# Mutating a minibinder against a fibrinogen C-terminal domain-containing protein

The starting design is a 72-residue helical minibinder. It rests its second and third helices, with the adjoining loops, against a metazoan fibrinogen C-terminal domain-containing protein, of which the sequence here may be one domain. All structures and binding outcomes below come from prediction, not measurement.

Target: MESDGGGWMVFQRRYNGSEEFYRDWQDYADGFGSIASEFWLGNDLLHNITASHPHKMRVDLEDFEGNSTYAEYTDFSIADAGDFYRLHIAGYSGTAGDSMLGHNGHPFTTKDADHDTSAVNCAVNYRGAWWYTACHKSNLNGAYLGGIHSSYADGIEWFTFRGHYYSLKYTEMKIQPM

Starting design: QLEAKKEILESNAKFKKEVDKYAKEWGVDLIKFSLKDLKRFFKYLYENGFINIYKEILEEQIARVEEALKKQ

Computed backbone of the complex, before any changes:
């Protein structure tokens, strides 16, 4: 394995729906799932890594029709638990379109810890956990709905790629030191 | 539990060598990690093939973390 100076550290992966992502605050803080399959690394660890040194972030996405896209961000970090793992993100490039800069500066929300800007808990309404606003343009920790779905925006979604009625096949979120 | 973290990070030379390589590359100071975060970081490195050590060594270091967590 190459050193991390040349590689990416994956902190989220979805590809088959085997892992439950509709989880509580503490699970998102600690991390869950199998690192070799579907997982969330953990917000405490992600904070420690991204706060210690500047990082860029990349998202790789695939639909069920064989299309692959990506987004990269030159600036990525999250705050500690005392500031609700608040997202800091900037510097979009890529082919997927930007569906994440609008979440910049927002705290993380889970079904049991509502920090969004909506009157409703966005994690409950959109079946996930994210840096929700009122509520999202991306929902990569959402329900694994397997492509086209009739329910609104509760799948694994990246708005600028497949919109709010298509749950993606594959996601990978990953960081690299700058 | 600073002394426990120091022992966990220093007690096995092969483990230390592998883990320090990646800590330096990521720009992190592992002594500042919680014991829980250290455990998840070790598992990440091992399961993704970043460190090349015998499974028994990894299990020993994780057991040290788990024992230290019981004393918190």
């Amino acid at each position: 394995m190459e050193s991390d100076g040349g590689g990416w550290m994956v902190f989220q992966r979805r590809y088959n729906g085997s892992e439950e992502f509709y989880r509580d605050w503490q699970d998102y803080a600690d991390g869950f799932g199998s690192i070799a399959s579907e997982f969330w690394l953990g917000n405490d660890l992600l904070h420690n890594i991204t706060a210690s040194h500047p990082h860029k972030m990349r998202v790789d996405l695939e639909d069920f029709e064989g299309n692959s896209t990506y987004a990269e961000y030159t600036d990525f970090s999250i705050a500690d638990a005392g500031d609700f793992y608040r997202l800091h993100i900037a510097g979009y490039s890529g082919t997927a379109g930007d569906s994440m800069l609008g979440h910049n500066g927002h705290p993380f929300t889970t079904k049991d810890a509502d920090h969004d800007t909506s009157a409703v808990n966005c994690a409950v309404n959109y079946r996930g956990a994210w840096w929700y606003t009122a509520c999202h343009k991306s929902n990569l920790n959402g329900a694994y709905l397997g492509g086209i779905h009739s329910s609104y925006a509760d799948g694994i979604e990246w708005f600028t790629f497949r919109g709010h009625y298509y749950s993606l096949k594959y996601t990978e979120m990953k960081i690299q030191p700058m | 539990q600073l002394e426990a973290k120091k022992e966990i990070l220093e007690s096995n030379a092969k483990f230390k060598k592998e883990v320090d390589k990646y800590a330096k590359e990521w720009g992190v100071d592992l002594i500042k990690f919680s014991l829980k975060d250290l455990k998840r970081f070790f598992k990440y490195l091992y399961e993704n093939g970043f460190i090349n050590i015998y499974k028994e060594i990894l299990e020993e270091q994780i057991a040290r973390v788990e024992e230290a967590l019981k004393k918190q």

From helix 2, binder W26 lies against target M9 and P177. In the following loop, binder V28 meets target I49, and binder F33 covers target L45 and N48. Helix 3 supplies K36, D37, R40, F41 and Y44, mixing hydrophobic packing with hydrogen bonds and a salt bridge. Mutations are always in the binder, and the starting design is the first running best.

## Mutant 1: R40S

Binder R40, in helix 3, lies along target G31, L41 and L45 and hydrogen-bonds to the backbone of target F32, W40 and L41. Built into the running best, R40S is predicted to loosen binding. The mutant has no reliable pose, but serine is probably too short to reach those backbone groups.

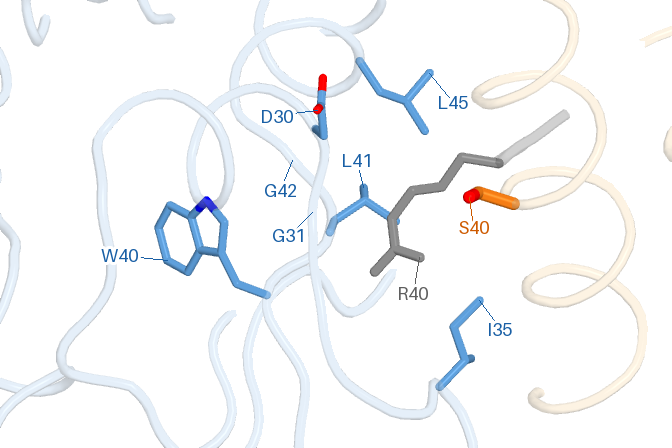
R40S, with the old side chain gray, the new one orange and target residues, including G31, W40, L41 and L45, blue. In every panel, a dashed line is a polar contact in that particular model; the text counts only contacts that most of the models share.

## Mutant 2: F50L

Binder F50, in the loop after helix 3, touches target M1. With F50L in place, the binder is expected to bind worse. Its placement is uncertain, so I can only infer that leucine covers this edge of the site less well than a flat ring.

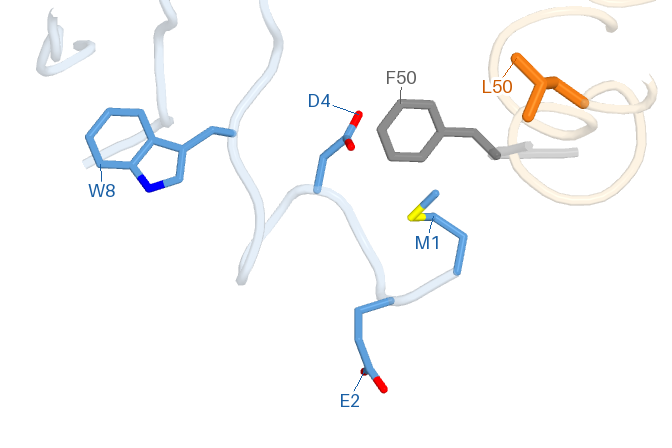
F50L laid onto the earlier pose, near target M1, E2, D4 and W8.

## Mutant 3: W26Y

Binder W26 sets its indole against target M9 and P177. With W26Y, predicted binding is weaker than for the running best. No dependable pose emerges. Tyrosine is still aromatic, which suggests that the size or shape of the double ring matters.

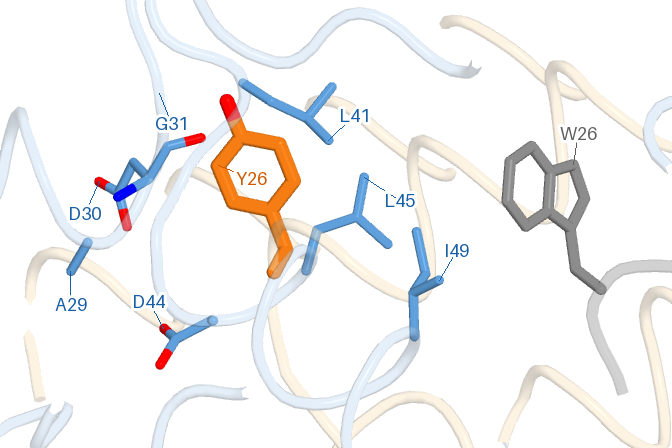
W26Y laid onto the earlier pose, with target residues including L41, L45 and I49.

## Mutant 4: W26Q

The same tryptophan, beside target M9 and P177, now becomes a flexible, polar glutamine. After W26Q, the binder shows a computed loss in affinity relative to the running best. The complex cannot be placed with confidence, and lost nonpolar surface is a likely cause. W26 stays.

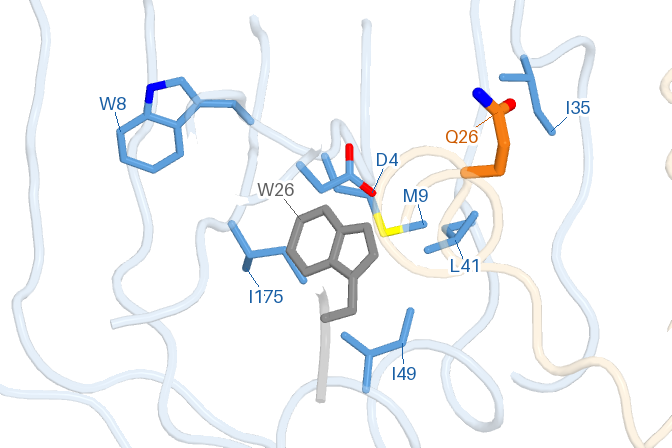
W26Q laid onto the earlier pose, with target residues including W8, M9 and I175.

## Mutant 5: F41L

Binder F41, in helix 3, contacts target M9 and L45. My read of the prediction for F41L is a probable gain in affinity. The leucine keeps target L45 and gives up M9. The contacts alone do not explain the gain, though a smaller hydrophobe may let the helix settle more comfortably. F41L is carried forward.

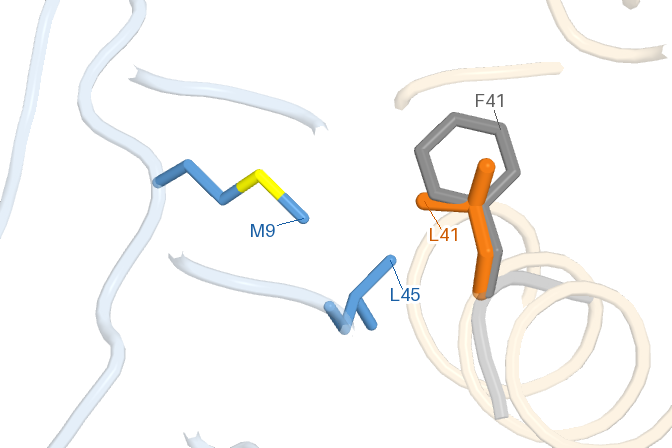
F41L beside target M9 and L45.

## Mutant 6: L41N

The new binder L41, resting on target L45, becomes asparagine. Compared with the running best, this mutant shows a large predicted loss of affinity. It has no trustworthy pose. Asparagine is close to leucine in size, so the likely problem is a polar amide against a greasy surface.

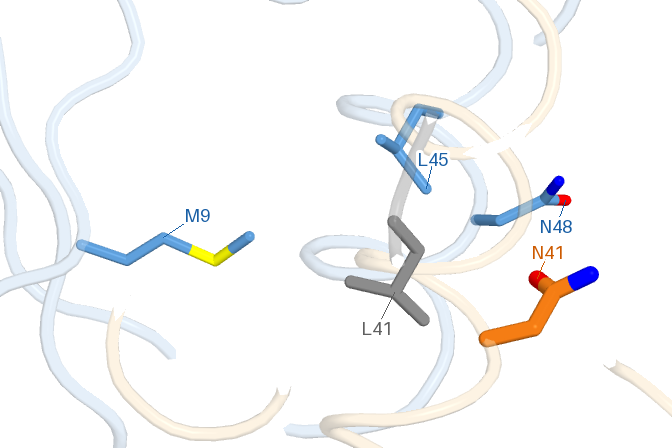
L41N laid onto the earlier pose, near target M9, L45 and N48.

## Mutant 7: F33S

Binder F33 reaches from its loop onto L45 and N48 of a target helix. Introduced into the running best, F33S greatly loosens modelled binding. No clear binding mode remains, presumably because a small hydroxyl side chain cannot cover the helix as the ring does.

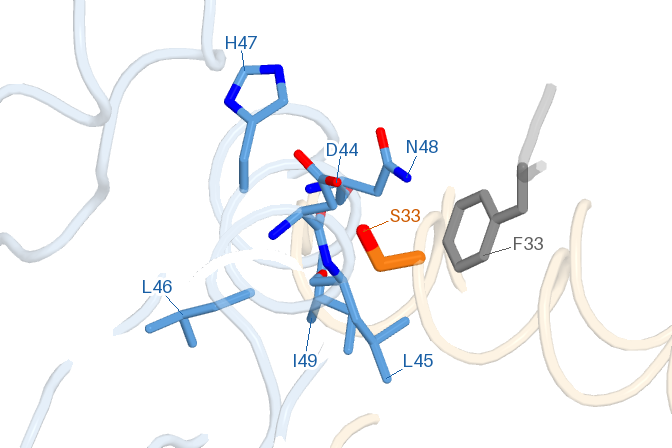
F33S laid onto the earlier pose, along target D44 through I49.

## Mutant 8: E47V

Binder E47, in helix 3, only grazes target I35 and A36. With E47V in place, the binder is expected to bind far better. The valine sits against target I35, and a branched hydrocarbon probably suits this nonpolar stretch of loop better than a carboxylate that needs water. E47V joins the running best.

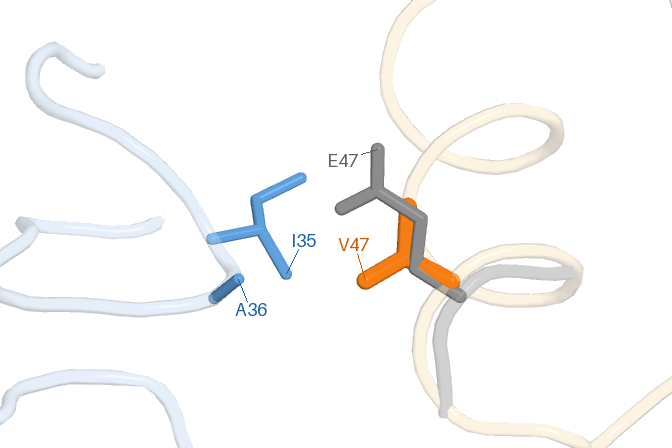
E47V beside target I35 and A36.

## Mutant 9: G27T

Binder G27, in the loop just after W26, makes slight contact with target S52 and H53. With G27T, predicted binding is far weaker than for the running best. The threonine meets target H53, but binder W26 loses the contacts it has by now made with target H55 and I175. Glycine may permit a turn that positions the indole, so the added contact seems to cost more valuable ones.

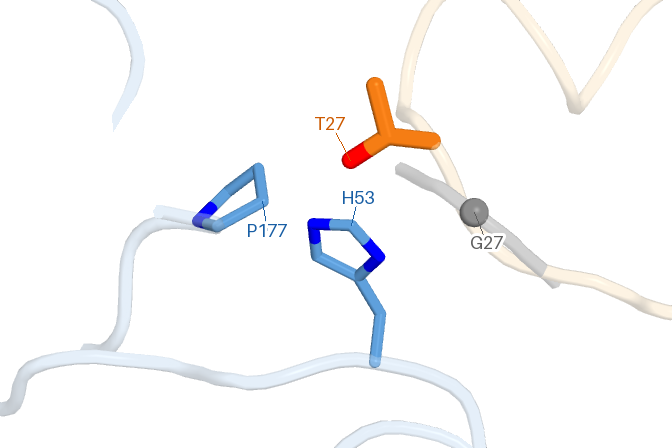
G27T near target H53 and P177.

## Mutant 10: W26H

In the running best, binder W26 nestles among target M9, H55, I175, Q176 and P177. After W26H, the binder shows a large computed loss in affinity. The pose is unresolved. Like tyrosine and glutamine, histidine probably offers too little surface to span this patch.

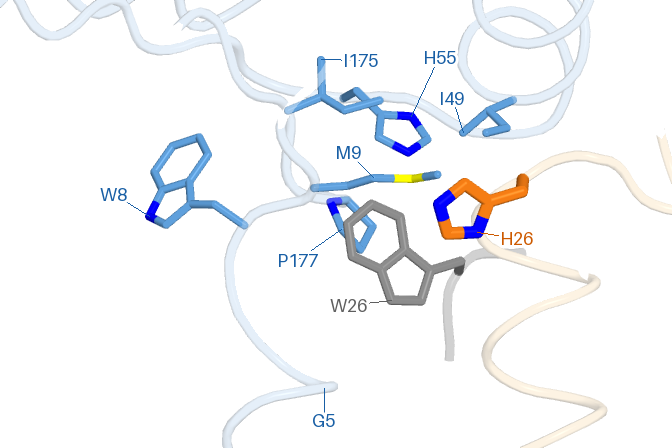
W26H laid onto the earlier pose, with target residues including M9, H55, I175 and P177.

## Mutant 11: L58Y

Binder L58 sits in helix 4 and has no consistent contact with the target. I read the prediction for L58Y as a probable gain in affinity. The tyrosine makes no lasting contact either, so the interface does not explain the result, although an effect on the binder's own fold is possible. L58Y is kept.

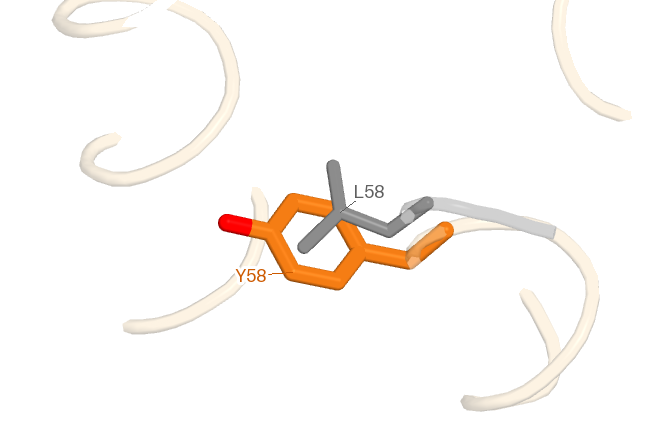
L58Y, with no target residue close enough to draw.

## Mutant 12: F33S

This mutation returns in a running best that now includes V47 and Y58, where binder F33 covers target L45, N48 and I49. Against that design, the mutant shows a large predicted loss of affinity.

The serine hydrogen-bonds to target N48. Further hydrogen bonds link the backbone of binder W26 to target H55, and binder D37 to the backbone of target L45. However, binder Y22 leaves target M9, and binder W26 loses its packing against target H55 and I175. The new polar bonds apparently cannot repay the lost packing.

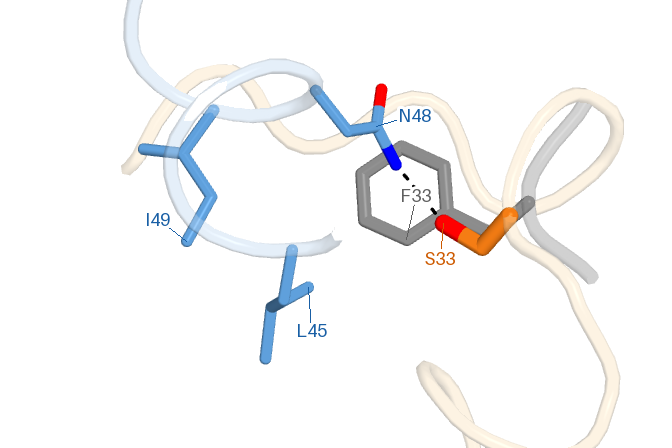
F33S beside target L45, N48 and I49.

## Mutant 13: K43E and N48T

Binder K43 and N48, both in helix 3, just brush target I35. Engineered into the running best together, K43E and N48T tighten predicted binding. Both new residues remain peripheral, while binder V47 regains packing against target I35 that had slipped in the running best. The pair may help seat this end of the helix, but neither can be credited alone. Both are carried forward.

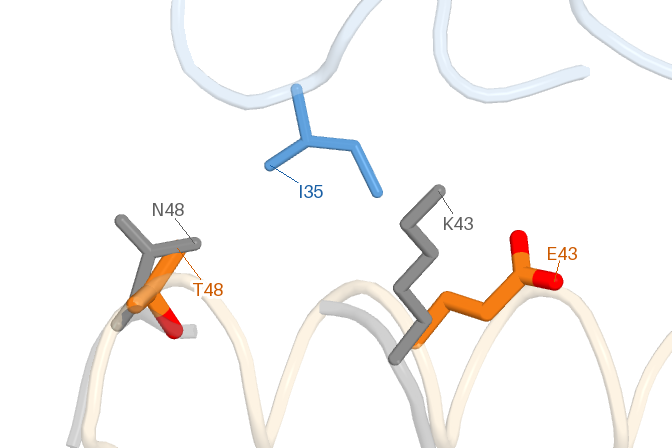
K43E and N48T near target I35.

## Mutant 14: K36F and D37E

In helix 3, binder K36 forms a salt bridge with target D30. Binder D37 touches target L45, hydrogen-bonds to target N48 and lies against the like-charged target D44. With K36F and D37E in place, the binder is expected to bind about the same.

The phenylalanine touches target D30 without a salt bridge, and the glutamate reproduces the aspartate's contacts, like charge included. Binder E43 gains packing with target I35, and binder Y44 with target V10. Either the salt bridge matters little or the other changes offset its loss. Neither mutation is kept.

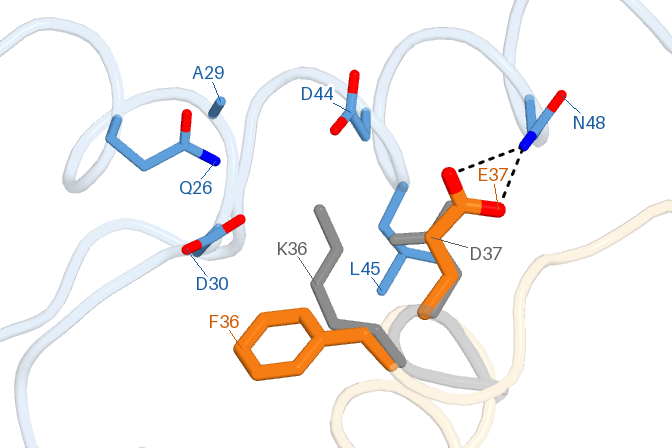
K36F and D37E, with target residues including D30, D44, L45 and N48.

## Mutant 15: Y44L

Binder Y44, in helix 3, fits among target M9, I35, F39 and L41 and hydrogen-bonds to the backbone of target V10. With Y44L, modelled binding is weaker than for the running best.

Leucine keeps most of the packing but loses target F39 and the hydrogen bond. Binder R40 picks up contacts with target F32 and G33, while binder F33 loses target I49. Tyrosine's reach and hydroxyl probably offer something that hydrophobicity alone does not.

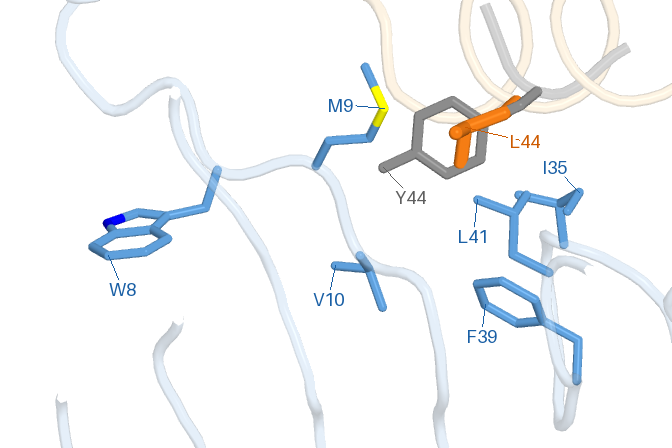
Y44L among target residues including M9, V10, I35, F39 and L41.

## Mutant 16: Y22R and E43N

Binder Y22, in helix 2, now leans on target M9, while binder E43 skims target I35. I read the prediction for Y22R with E43N as a probable loss in affinity. The arginine finds no stable partner, the asparagine stays marginal, and binder W26 loses target H55, I175 and Q176. Disturbed packing along helix 2 is a plausible cause, though the two mutations are not tested separately.

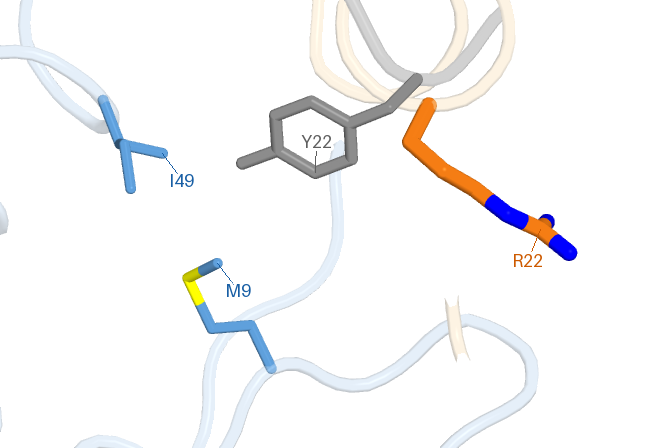
Y22R near target M9 and I49.

## Mutant 17: R40F

Binder R40 still hydrogen-bonds to the backbone of target F32, W40 and L41, and lies against target G31, I35, L41 and L45. Compared with the running best, R40F brings a computed loss of affinity. The ring retains target I35, L41 and L45 but makes none of the hydrogen bonds. Together with R40S, this suggests that the position needs both length and hydrogen-bond donors.

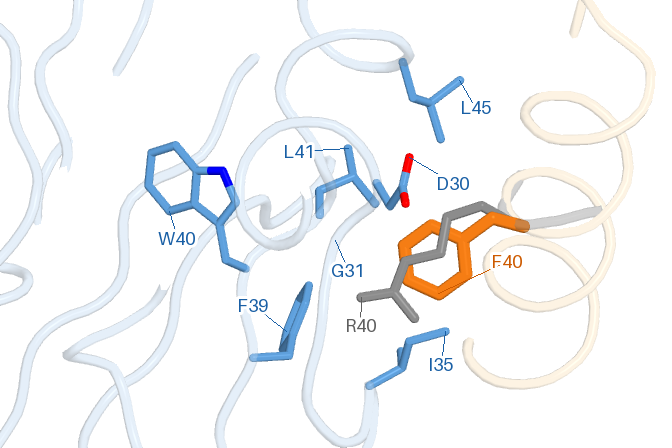
R40F with target residues including G31, I35, W40, L41 and L45.

## Mutant 18: G27S and D37F

Binder G27 lightly touches target S52 and H53, and binder D37 contacts target D44 and L45 while hydrogen-bonding to target N48. Built into the running best, G27S and D37F greatly loosen predicted binding. No pose is reliable enough to interpret. Losing glycine may disturb the loop, as proposed for G27T, and phenylalanine cannot make the aspartate's hydrogen bond. Either or both could be responsible.

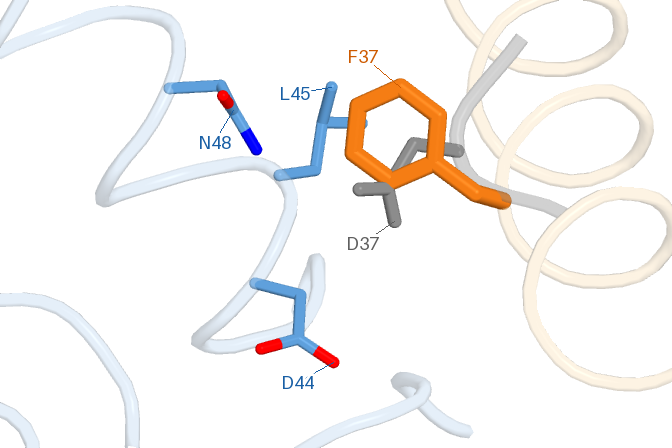
D37F near target D44, L45 and N48.

## The best design and what the target favors

The best design of the series is mutant 13, which carries F41L, K43E, E47V, N48T and L58Y. Its interface is confidently modelled, and its predicted binding is far better than that of the start.

Final design: QLEAKKEILESNAKFKKEVDKYAKEWGVDLIKFSLKDLKRLFEYLYVTGFINIYKEIYEEQIARVEEALKKQ

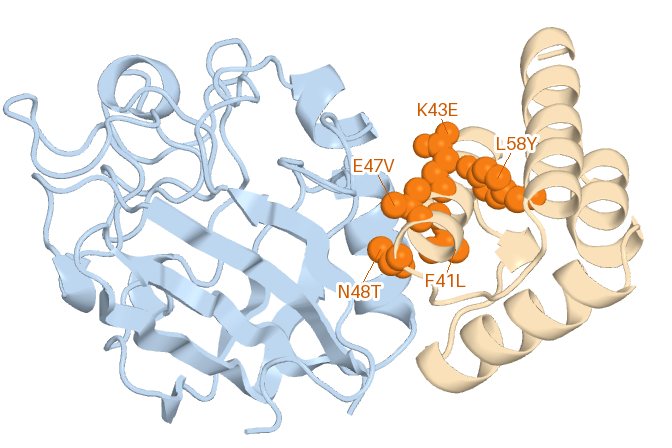
The whole final complex, with the target pale blue, the binder pale orange and the side chains that differ from the start as orange spheres.

The predictions favor a binder that covers the target's nonpolar surface with well-fitted side chains. That means tryptophan at binder position 26 for the patch around target M9, H55 and P177, and phenylalanine at 33 over target L45 and I49. Leucine at binder position 41 suits target L45, and valine at 47 suits target I35. Binder F50, which ends up against target W8 and M9, is preferred to leucine.

The favored polar anchors are binder R40 and Y44, which combine packing with hydrogen bonds to the target's backbone. Glycine at binder position 27 appears to keep W26 seated. Binder Y58 and the E43 and T48 pair help for less certain reasons, while positions 36 and 37 tolerate at least one joint change.

The predictions argue against shrinking binder W26 or F33, putting polar side chains at 41 or 47, adding bulk at 27, or removing the hydrogen-bonding groups at 40 and 44.